The target was the sulfurtransferase complex subunit TusB from Gammaproteobacteria.

Target sequence: MILHIVNKSPFEHPAWQQCLRTLGEHDSVLLIEDGTLLLSNPSALTSLPPPERLFILGDDAKSRGIALNSAVASVADYGRFVELVAQHAKTLSWF

Starting minibinder sequence: MSKEARDFERFYKKVMKLPLSENESEFYTARQLYRKTGPYDKDAAELFKSMERDLIRRGFEIPN

Predicted structure:
Amino acid sequence: MILHIVNKSPFEHPAWQQCLRTLGEHDSVLLIEDGTLLLSNPSALTSLPPPERLFILGDDAKSRGIALNSAVASVADYGRFVELVAQHAKTLSWF
Amino acid sequence: MSKEARDFERFYKKVMKLPLSENESEFYTARQLYRKTGPYDKDAAELFKSMERDLIRRGFEIPN
């Protein structure tokens, strides 16, 4: 059970596509920094994990004008970020 | 010690159990956490510094 951390925009970098090729059925995704722009990409919406396994760092989303919708992704603060990292066996960063 | 610092300590202990060759991604994760928390949680910042020091002691080279 791996936590995948994506911090690059899908409009500028293949990070999300690379992550998808590696993403396991029980893995979680955390979107931070420019990775939060994934939720602005209509073509990505059909490939997202369910909201209980998709997390978005709230401050990074707000600073980029990303609307926060709990039906799409779980909003994480710093405490949740640390908690997710601690709960997963490994983390992989896609940058 | 805060809940966040205790969670970080749990993460740090896991990283120390991994082979050194697998630690680069986990170090990037730890550095991202430190950058988000360093101004706000001194206990978590000290744990990150301890993790960094221990990895260097084991032969880990800090990535750019």

All structures and outcomes described here were predicted by a model, and none was tested in the laboratory.

## Design 1: Ser25→Gln

Ser25, in binder helix 2, hydrogen-bonded to the backbone of TusB Thr91. The calculation disfavored glutamine here, and the starting design remained the parent. No reliable complex was predicted, possibly because the longer side chain fitted poorly so near the target strand.

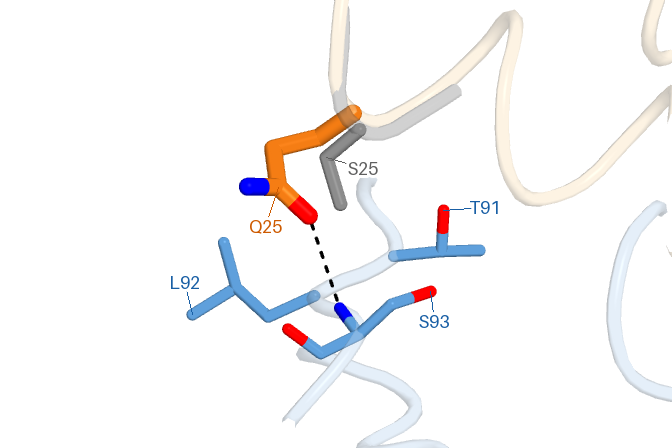
Ser25→Gln is shown beside TusB Thr91, Leu92 and Ser93, with the old side chain gray, the new one orange and target residues blue. In every panel, a dashed line is a polar contact in that particular model; the text follows the consensus of the predictions, so the two can differ.

## Design 2: Gly38→Leu/Ala45→Leu

Neither Gly38 in binder helix 2 nor Ala45 in helix 3 touched TusB consistently. With leucine at both, the design was less likely to bind, by the model, and was dropped. Its binding mode was uncertain. The original contacts offered no explanation, although added bulk may have disturbed the binder's own fold.

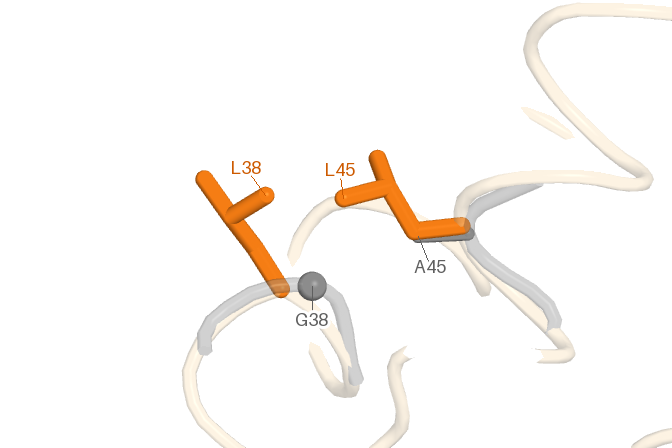
Gly38→Leu/Ala45→Leu is shown, with no target residue near enough to draw.

## Design 3: Arg10→Glu/Glu26→Asn

Arg10 in binder helix 1 rested against TusB Ala86. Glu26 in helix 2 lay against target Lys90 and Thr91, hydrogen-bonding to both the backbone and side chain of Thr91. The pair was strongly disfavored by the calculation and gave no dependable complex. Asparagine may have been too short, or Glu10 may have been repelled by target Glu83; the effects were not separated.

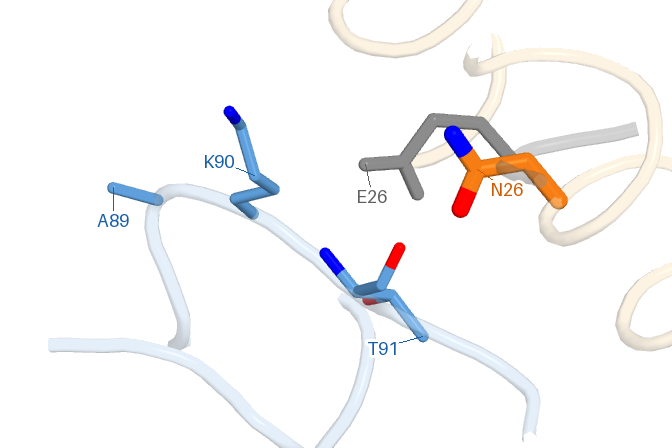
Glu26→Asn is shown with TusB Ala89, Lys90 and Thr91.

## Design 4: Phe11→Ile

Phe11, in binder helix 1, covered TusB Val85 and Ala86. Isoleucine made binding much less likely, by the model, and left the binder's placement unresolved. A smaller, branched side chain probably could not replace the flat ring on this hydrophobic patch.

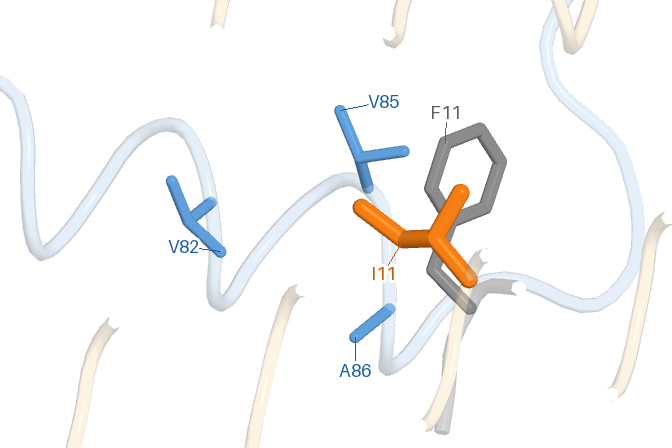
Phe11→Ile is shown with TusB Val82, Val85 and Ala86.

## Design 5: Ser25→Met/Glu26→His

Binder Ser25 and Glu26 both hydrogen-bonded to TusB Thr91, and Glu26 also touched target Lys90. The calculation strongly disfavored replacing them together. No clear binding mode emerged, plausibly because methionine and histidine could not reproduce the hydrogen bonding along the target strand.

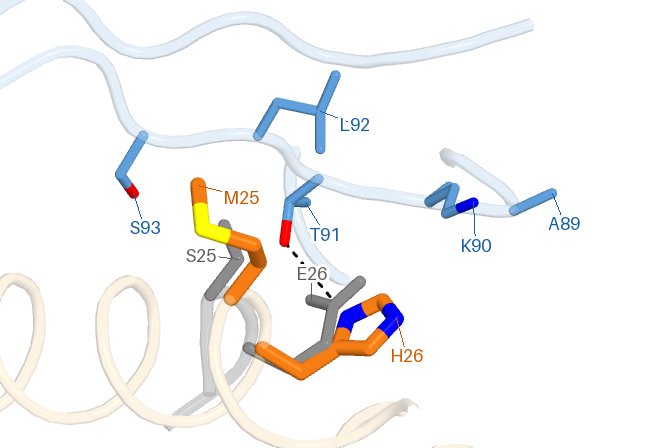
Ser25→Met/Glu26→His is shown with TusB Ala89 through Ser93.

## Design 6: Lys14→Arg/Lys36→Arg

Lys14 in binder helix 1 hydrogen-bonded to the backbone of TusB Val85, Ala86 and His88. Lys36 in helix 2 touched target Leu57 and formed a salt bridge with Asp60. The double-arginine design was more likely to bind, by the model, and became the parent.

Arg14 bonded to the backbone of target Val85, His88 and Ala89 and lay against the latter two. Arg36 kept the lysine's contacts, adding a salt bridge to target Glu33 and packing against Tyr78 and Phe81. Arginine's broad guanidinium group can engage several oxygens at once, which may suit the exposed carbonyls where the target helix ends. Neither substitution was tested alone.

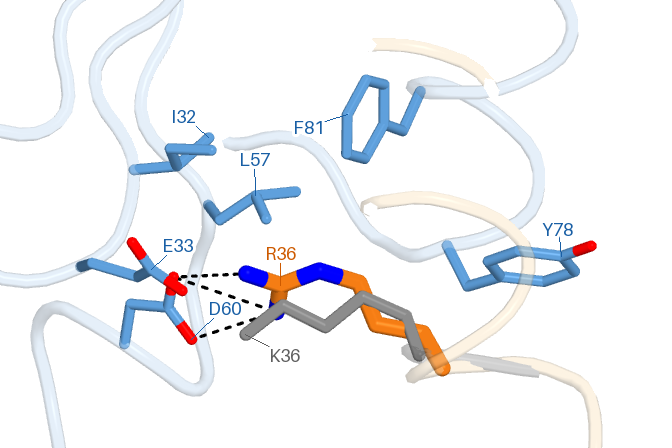
Lys36→Arg is shown with TusB Ile32, Glu33, Leu57, Asp60, Tyr78 and Phe81.

## Design 7: Tyr28→Ile/Arg36→Lys

In binder helix 2, Tyr28 touched TusB Phe95, while Arg36 paired with target Glu33 and Asp60 and contacted Leu57, Tyr78 and Phe81. The calculation had no clear preference, so the parent was kept.

Ile28 touched target Ser93 and Phe95, and Lys36 retained all the arginine's partners. Elsewhere, binder Thr29 and Gln32 gained hydrogen bonds to target Ser93, and Arg14 gained one to Ala86, while Arg10 and Arg14 lost some packing. Either positive residue therefore seemed workable at position 36, unless the two substitutions offset each other.

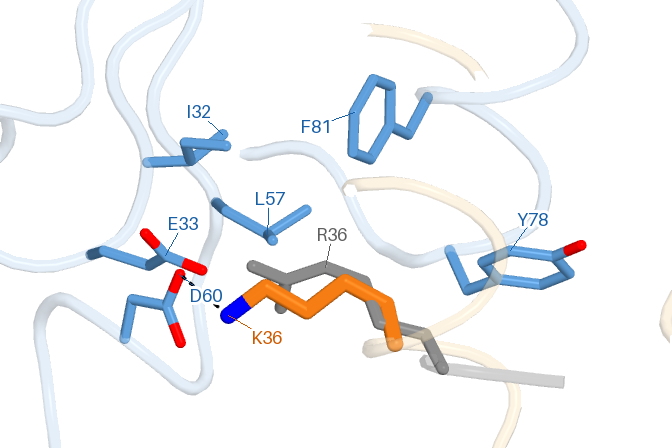
Arg36→Lys is shown with TusB Ile32, Glu33, Leu57, Asp60, Tyr78 and Phe81.

## Design 8: Phe11→Trp

The binder ring lying on TusB Val85 and Ala86 was enlarged. By the model, this design was far less likely to bind, and it could not be positioned reliably. Aromatic character alone appeared insufficient, with the indole perhaps too large for the site.

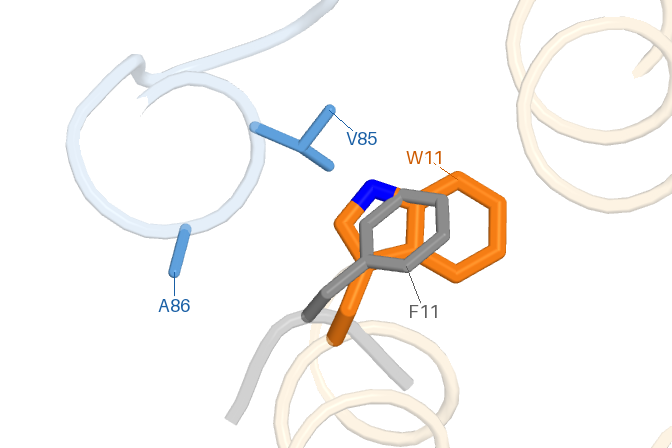
Phe11→Trp is shown with TusB Val85 and Ala86.

## Design 9: Phe11→Tyr/Arg14→Ala

Binder Phe11 contacted TusB Val85 and Ala86, and Arg14 bonded to the target backbone at Val85, His88 and Ala89. The combination was heavily disfavored by the calculation. Tyr11 touched only Val85, Ala14 made no lasting contact, and binder Glu4, Asp7 and Arg10 lost packing against target Gly79, Glu83 and Ala86, respectively. Losing the arginine's bonds may have loosened helix 1, though the added hydroxyl could also have contributed.

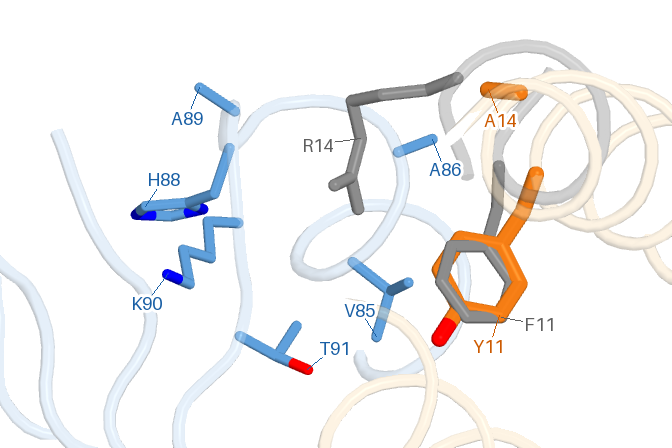
Phe11→Tyr/Arg14→Ala is shown with TusB Val85, Ala86 and His88 through Thr91.

## Design 10: Glu26→Leu

Binder Glu26 lay along TusB Lys90 and Thr91 and hydrogen-bonded to the threonine. Leucine left the design much less likely to bind, by the model, with no trustworthy complex. Its side chain cannot form hydrogen bonds, which probably cost the binder an anchor on the strand.

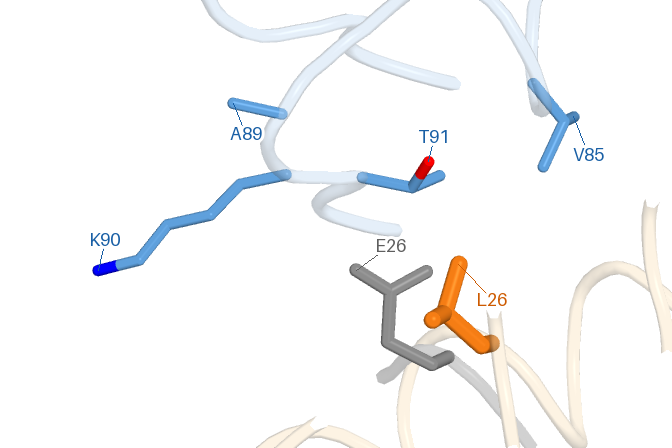
Glu26→Leu is shown with TusB Val85, Ala89, Lys90 and Thr91.

## Design 11: Phe11→Val/Thr29→Lys

Binder Phe11 sat on TusB Val85 and Ala86. Thr29, in helix 2, touched target Ile5, Val85 and Thr91 and hydrogen-bonded to the last. The calculation strongly disfavored the pair and produced no convincing arrangement. Valine may have underfilled one site, while lysine may have forced length and charge into a largely nonpolar one.

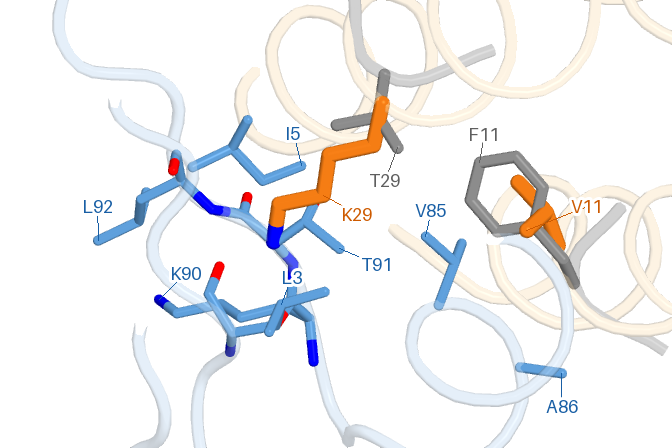
Phe11→Val/Thr29→Lys is overlaid on the parent's pose, with TusB residues including Ile5, Val85, Ala86 and Thr91.

## Design 12: Phe11→Ile/Gln32→Tyr

Gln32 in binder helix 2 contacted TusB Ile32 and Phe81, and Phe11 contacted target Val85 and Ala86. Binding became far less likely, by the model, and the complex was poorly defined. Phe11→Ile had been costly alone in design 4 and could account for this result, leaving the effect of Tyr32 unknown.

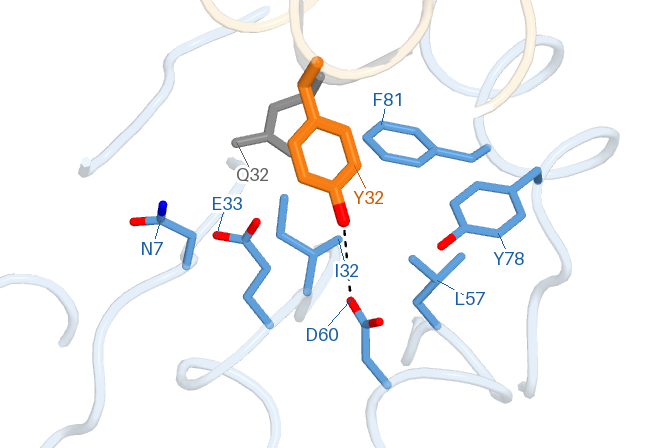
Gln32→Tyr is shown with TusB residues including Ile32, Glu33 and Phe81.

## Design 13: Arg14→Phe

Binder Arg14 donated hydrogen bonds to the backbone of TusB Val85, His88 and Ala89. Phenylalanine was sharply disfavored by the calculation, which found no reliable placement. Bulk without hydrogen-bond donors apparently did not suit this junction of helix and loop.

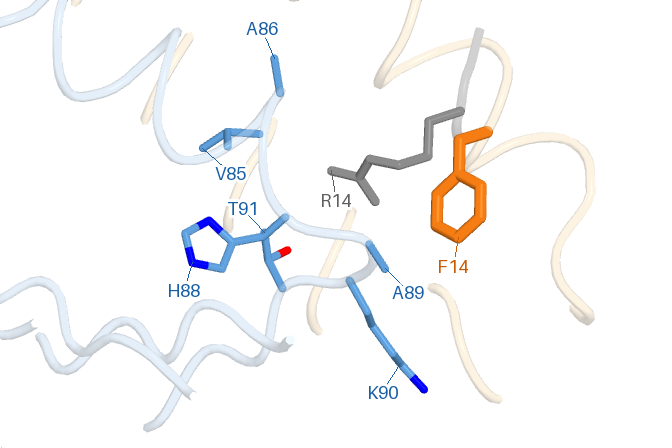
Arg14→Phe is shown with TusB Val85, Ala86 and His88 through Thr91.

## Design 14: Ala44→Ile

Ala44, in binder helix 3, only grazed TusB Tyr78. The calculation favored isoleucine, and this design became the parent. Ile44 had no persistent target contact, so the interface did not explain the gain; better packing within the binder was one possibility.

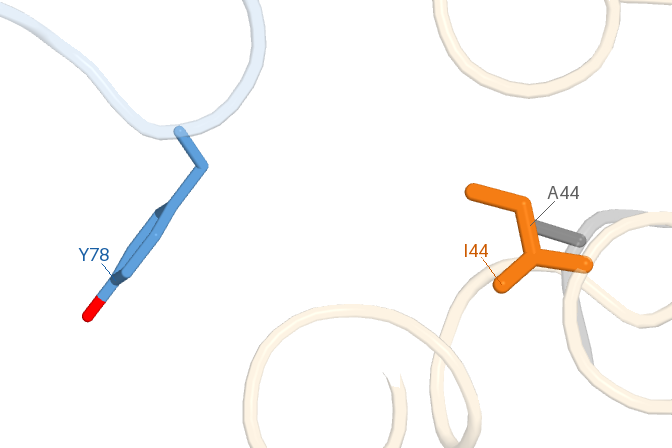
Ala44→Ile is shown with TusB Tyr78.

## Design 15: Glu22→Asn

Glu22, in binder helix 2, formed a salt bridge with TusB Lys90. The variant was about as likely to bind as the parent, by the model, and was not carried forward. Asn22 scarcely reached Lys90, binder Ser25 lost its bond to target Thr91, and binder Leu33 gained contact with Tyr78. The salt bridge seemed to contribute little.

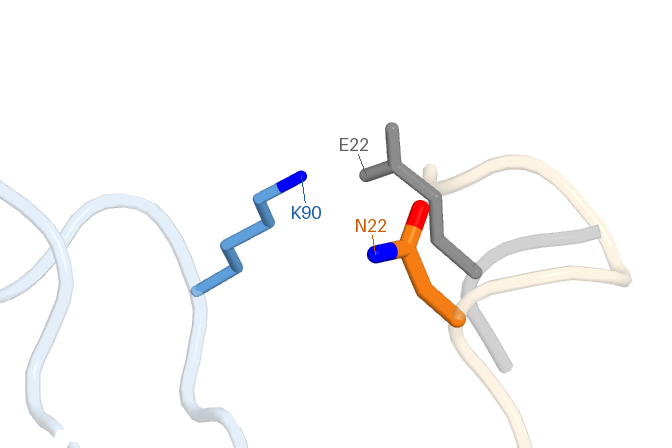
Glu22→Asn is shown with TusB Lys90.

## Design 16: Glu26→Asp

Binder Glu26, which packed along TusB Lys90 and Thr91 and bonded to the latter, was shortened by one methylene. This was strongly disfavored by the calculation. Asp26 kept the hydrogen bonds but lost the packing, and binder Ser25 lost its bond to the Thr91 backbone. Glutamate's reach thus appeared to matter alongside its polar group.

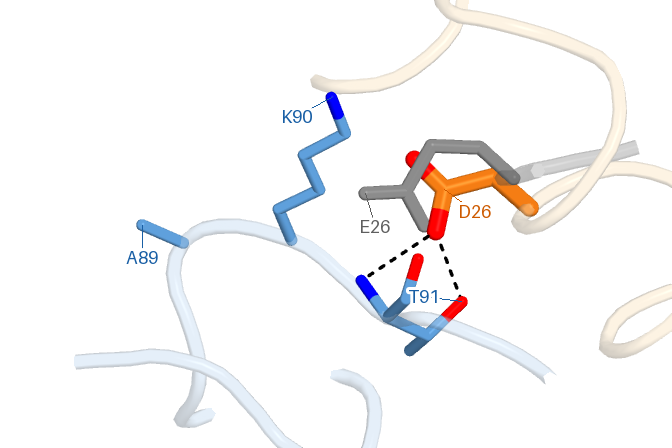
Glu26→Asp is shown with TusB Ala89, Lys90 and Thr91.

## Design 17: Glu26→Leu

Leucine again replaced the binder glutamate facing TusB Lys90 and Thr91, now in the parent carrying Ile44. As before, the design was far less likely to bind, by the model, and its binding mode was unresolved. Loss of the polar contacts remained the likely cause.

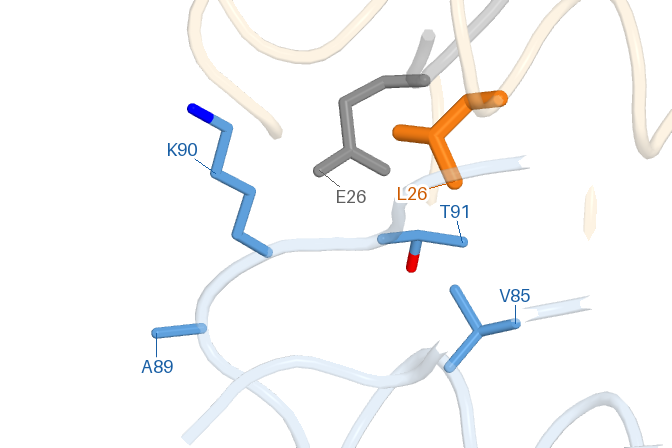
Glu26→Leu is shown with TusB Val85, Ala89, Lys90 and Thr91.

## Design 18: Thr37→Leu

Thr37, in binder helix 2, rested against TusB Tyr78. Leucine was favored by the calculation and was carried forward. Leu37 reached both Tyr78 and Val82 of the target, and binder Gln32 picked up contact with Phe81. The larger nonpolar side chain probably covered this hydrophobic face more fully, and leucine also generally suits a helix better than threonine.

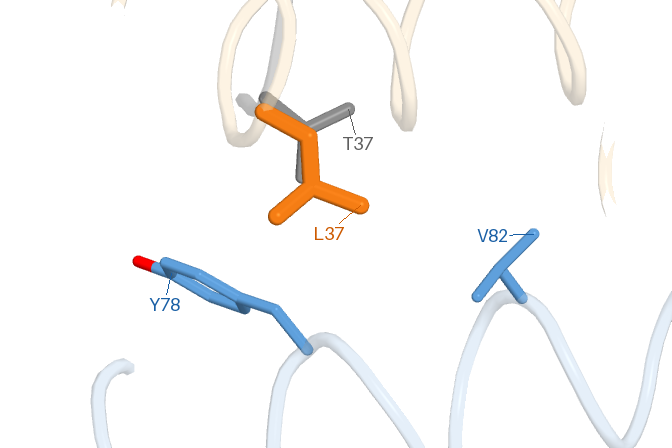
Thr37→Leu is shown with TusB Tyr78 and Val82.

## Design 19: Glu4→Asn

Glu4, in binder helix 1, touched TusB Gly79 and Val82. The calculation neither favored nor disfavored asparagine, and the parent was retained. Asn4 kept only the Val82 contact, while binder Phe11 regained contact with target Ala86. Position 4 appeared to tolerate a shorter, neutral residue.

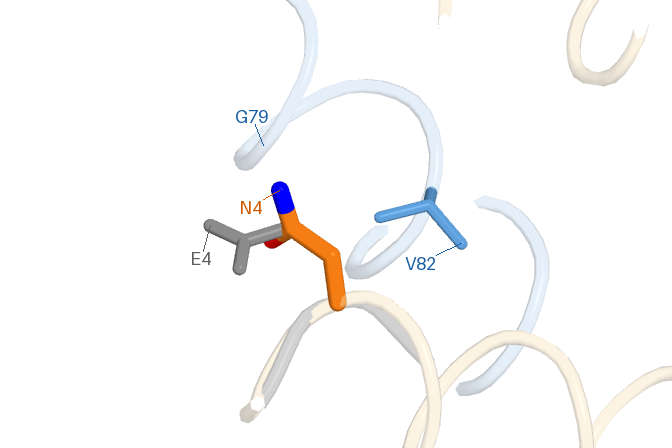
Glu4→Asn is shown with TusB Gly79 and Val82.

## Best design and predicted preferences

Design 18 ranked highest. It carried Lys14→Arg/Lys36→Arg/Thr37→Leu/Ala44→Ile and was far more likely to bind than the starting design, by the model.

Final sequence: MSKEARDFERFYKRVMKLPLSENESEFYTARQLYRRLGPYDKDIAELFKSMERDLIRRGFEIPN

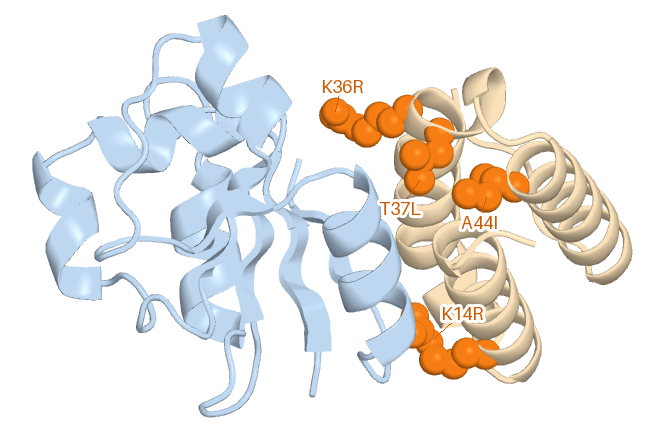
The final complex is shown with TusB pale blue, the binder pale orange and the substituted side chains as orange spheres.

The predictions favored a binder that covered the hydrophobic helix face of TusB (Tyr78, Phe81, Val82 and Val85) with nonpolar side chains, notably Phe11, Leu33 and Leu37. Leucine was preferred to threonine at position 37, and every design that replaced Phe11 fared much worse.

Around this core, the model favored well-fitted polar contacts: glutamate at binder position 26 against target Thr91, and a long hydrogen-bond donor such as arginine at 14 for the backbone of target Val85, His88 and Ala89. Either arginine or lysine at 36 could pair with target Glu33 and Asp60. Isoleucine was preferred to alanine at 44 without lasting target contact, while binder positions 4, 22 and probably 28 tolerated the substitutions tried.

The predictions argued against resizing Phe11, shortening Glu26 or making it nonpolar, removing the donors at 14, and lengthening Ser25 to glutamine. Lysine at 29 and leucines at 38 and 45 appeared only in disfavored pairs, so their individual costs remained uncertain.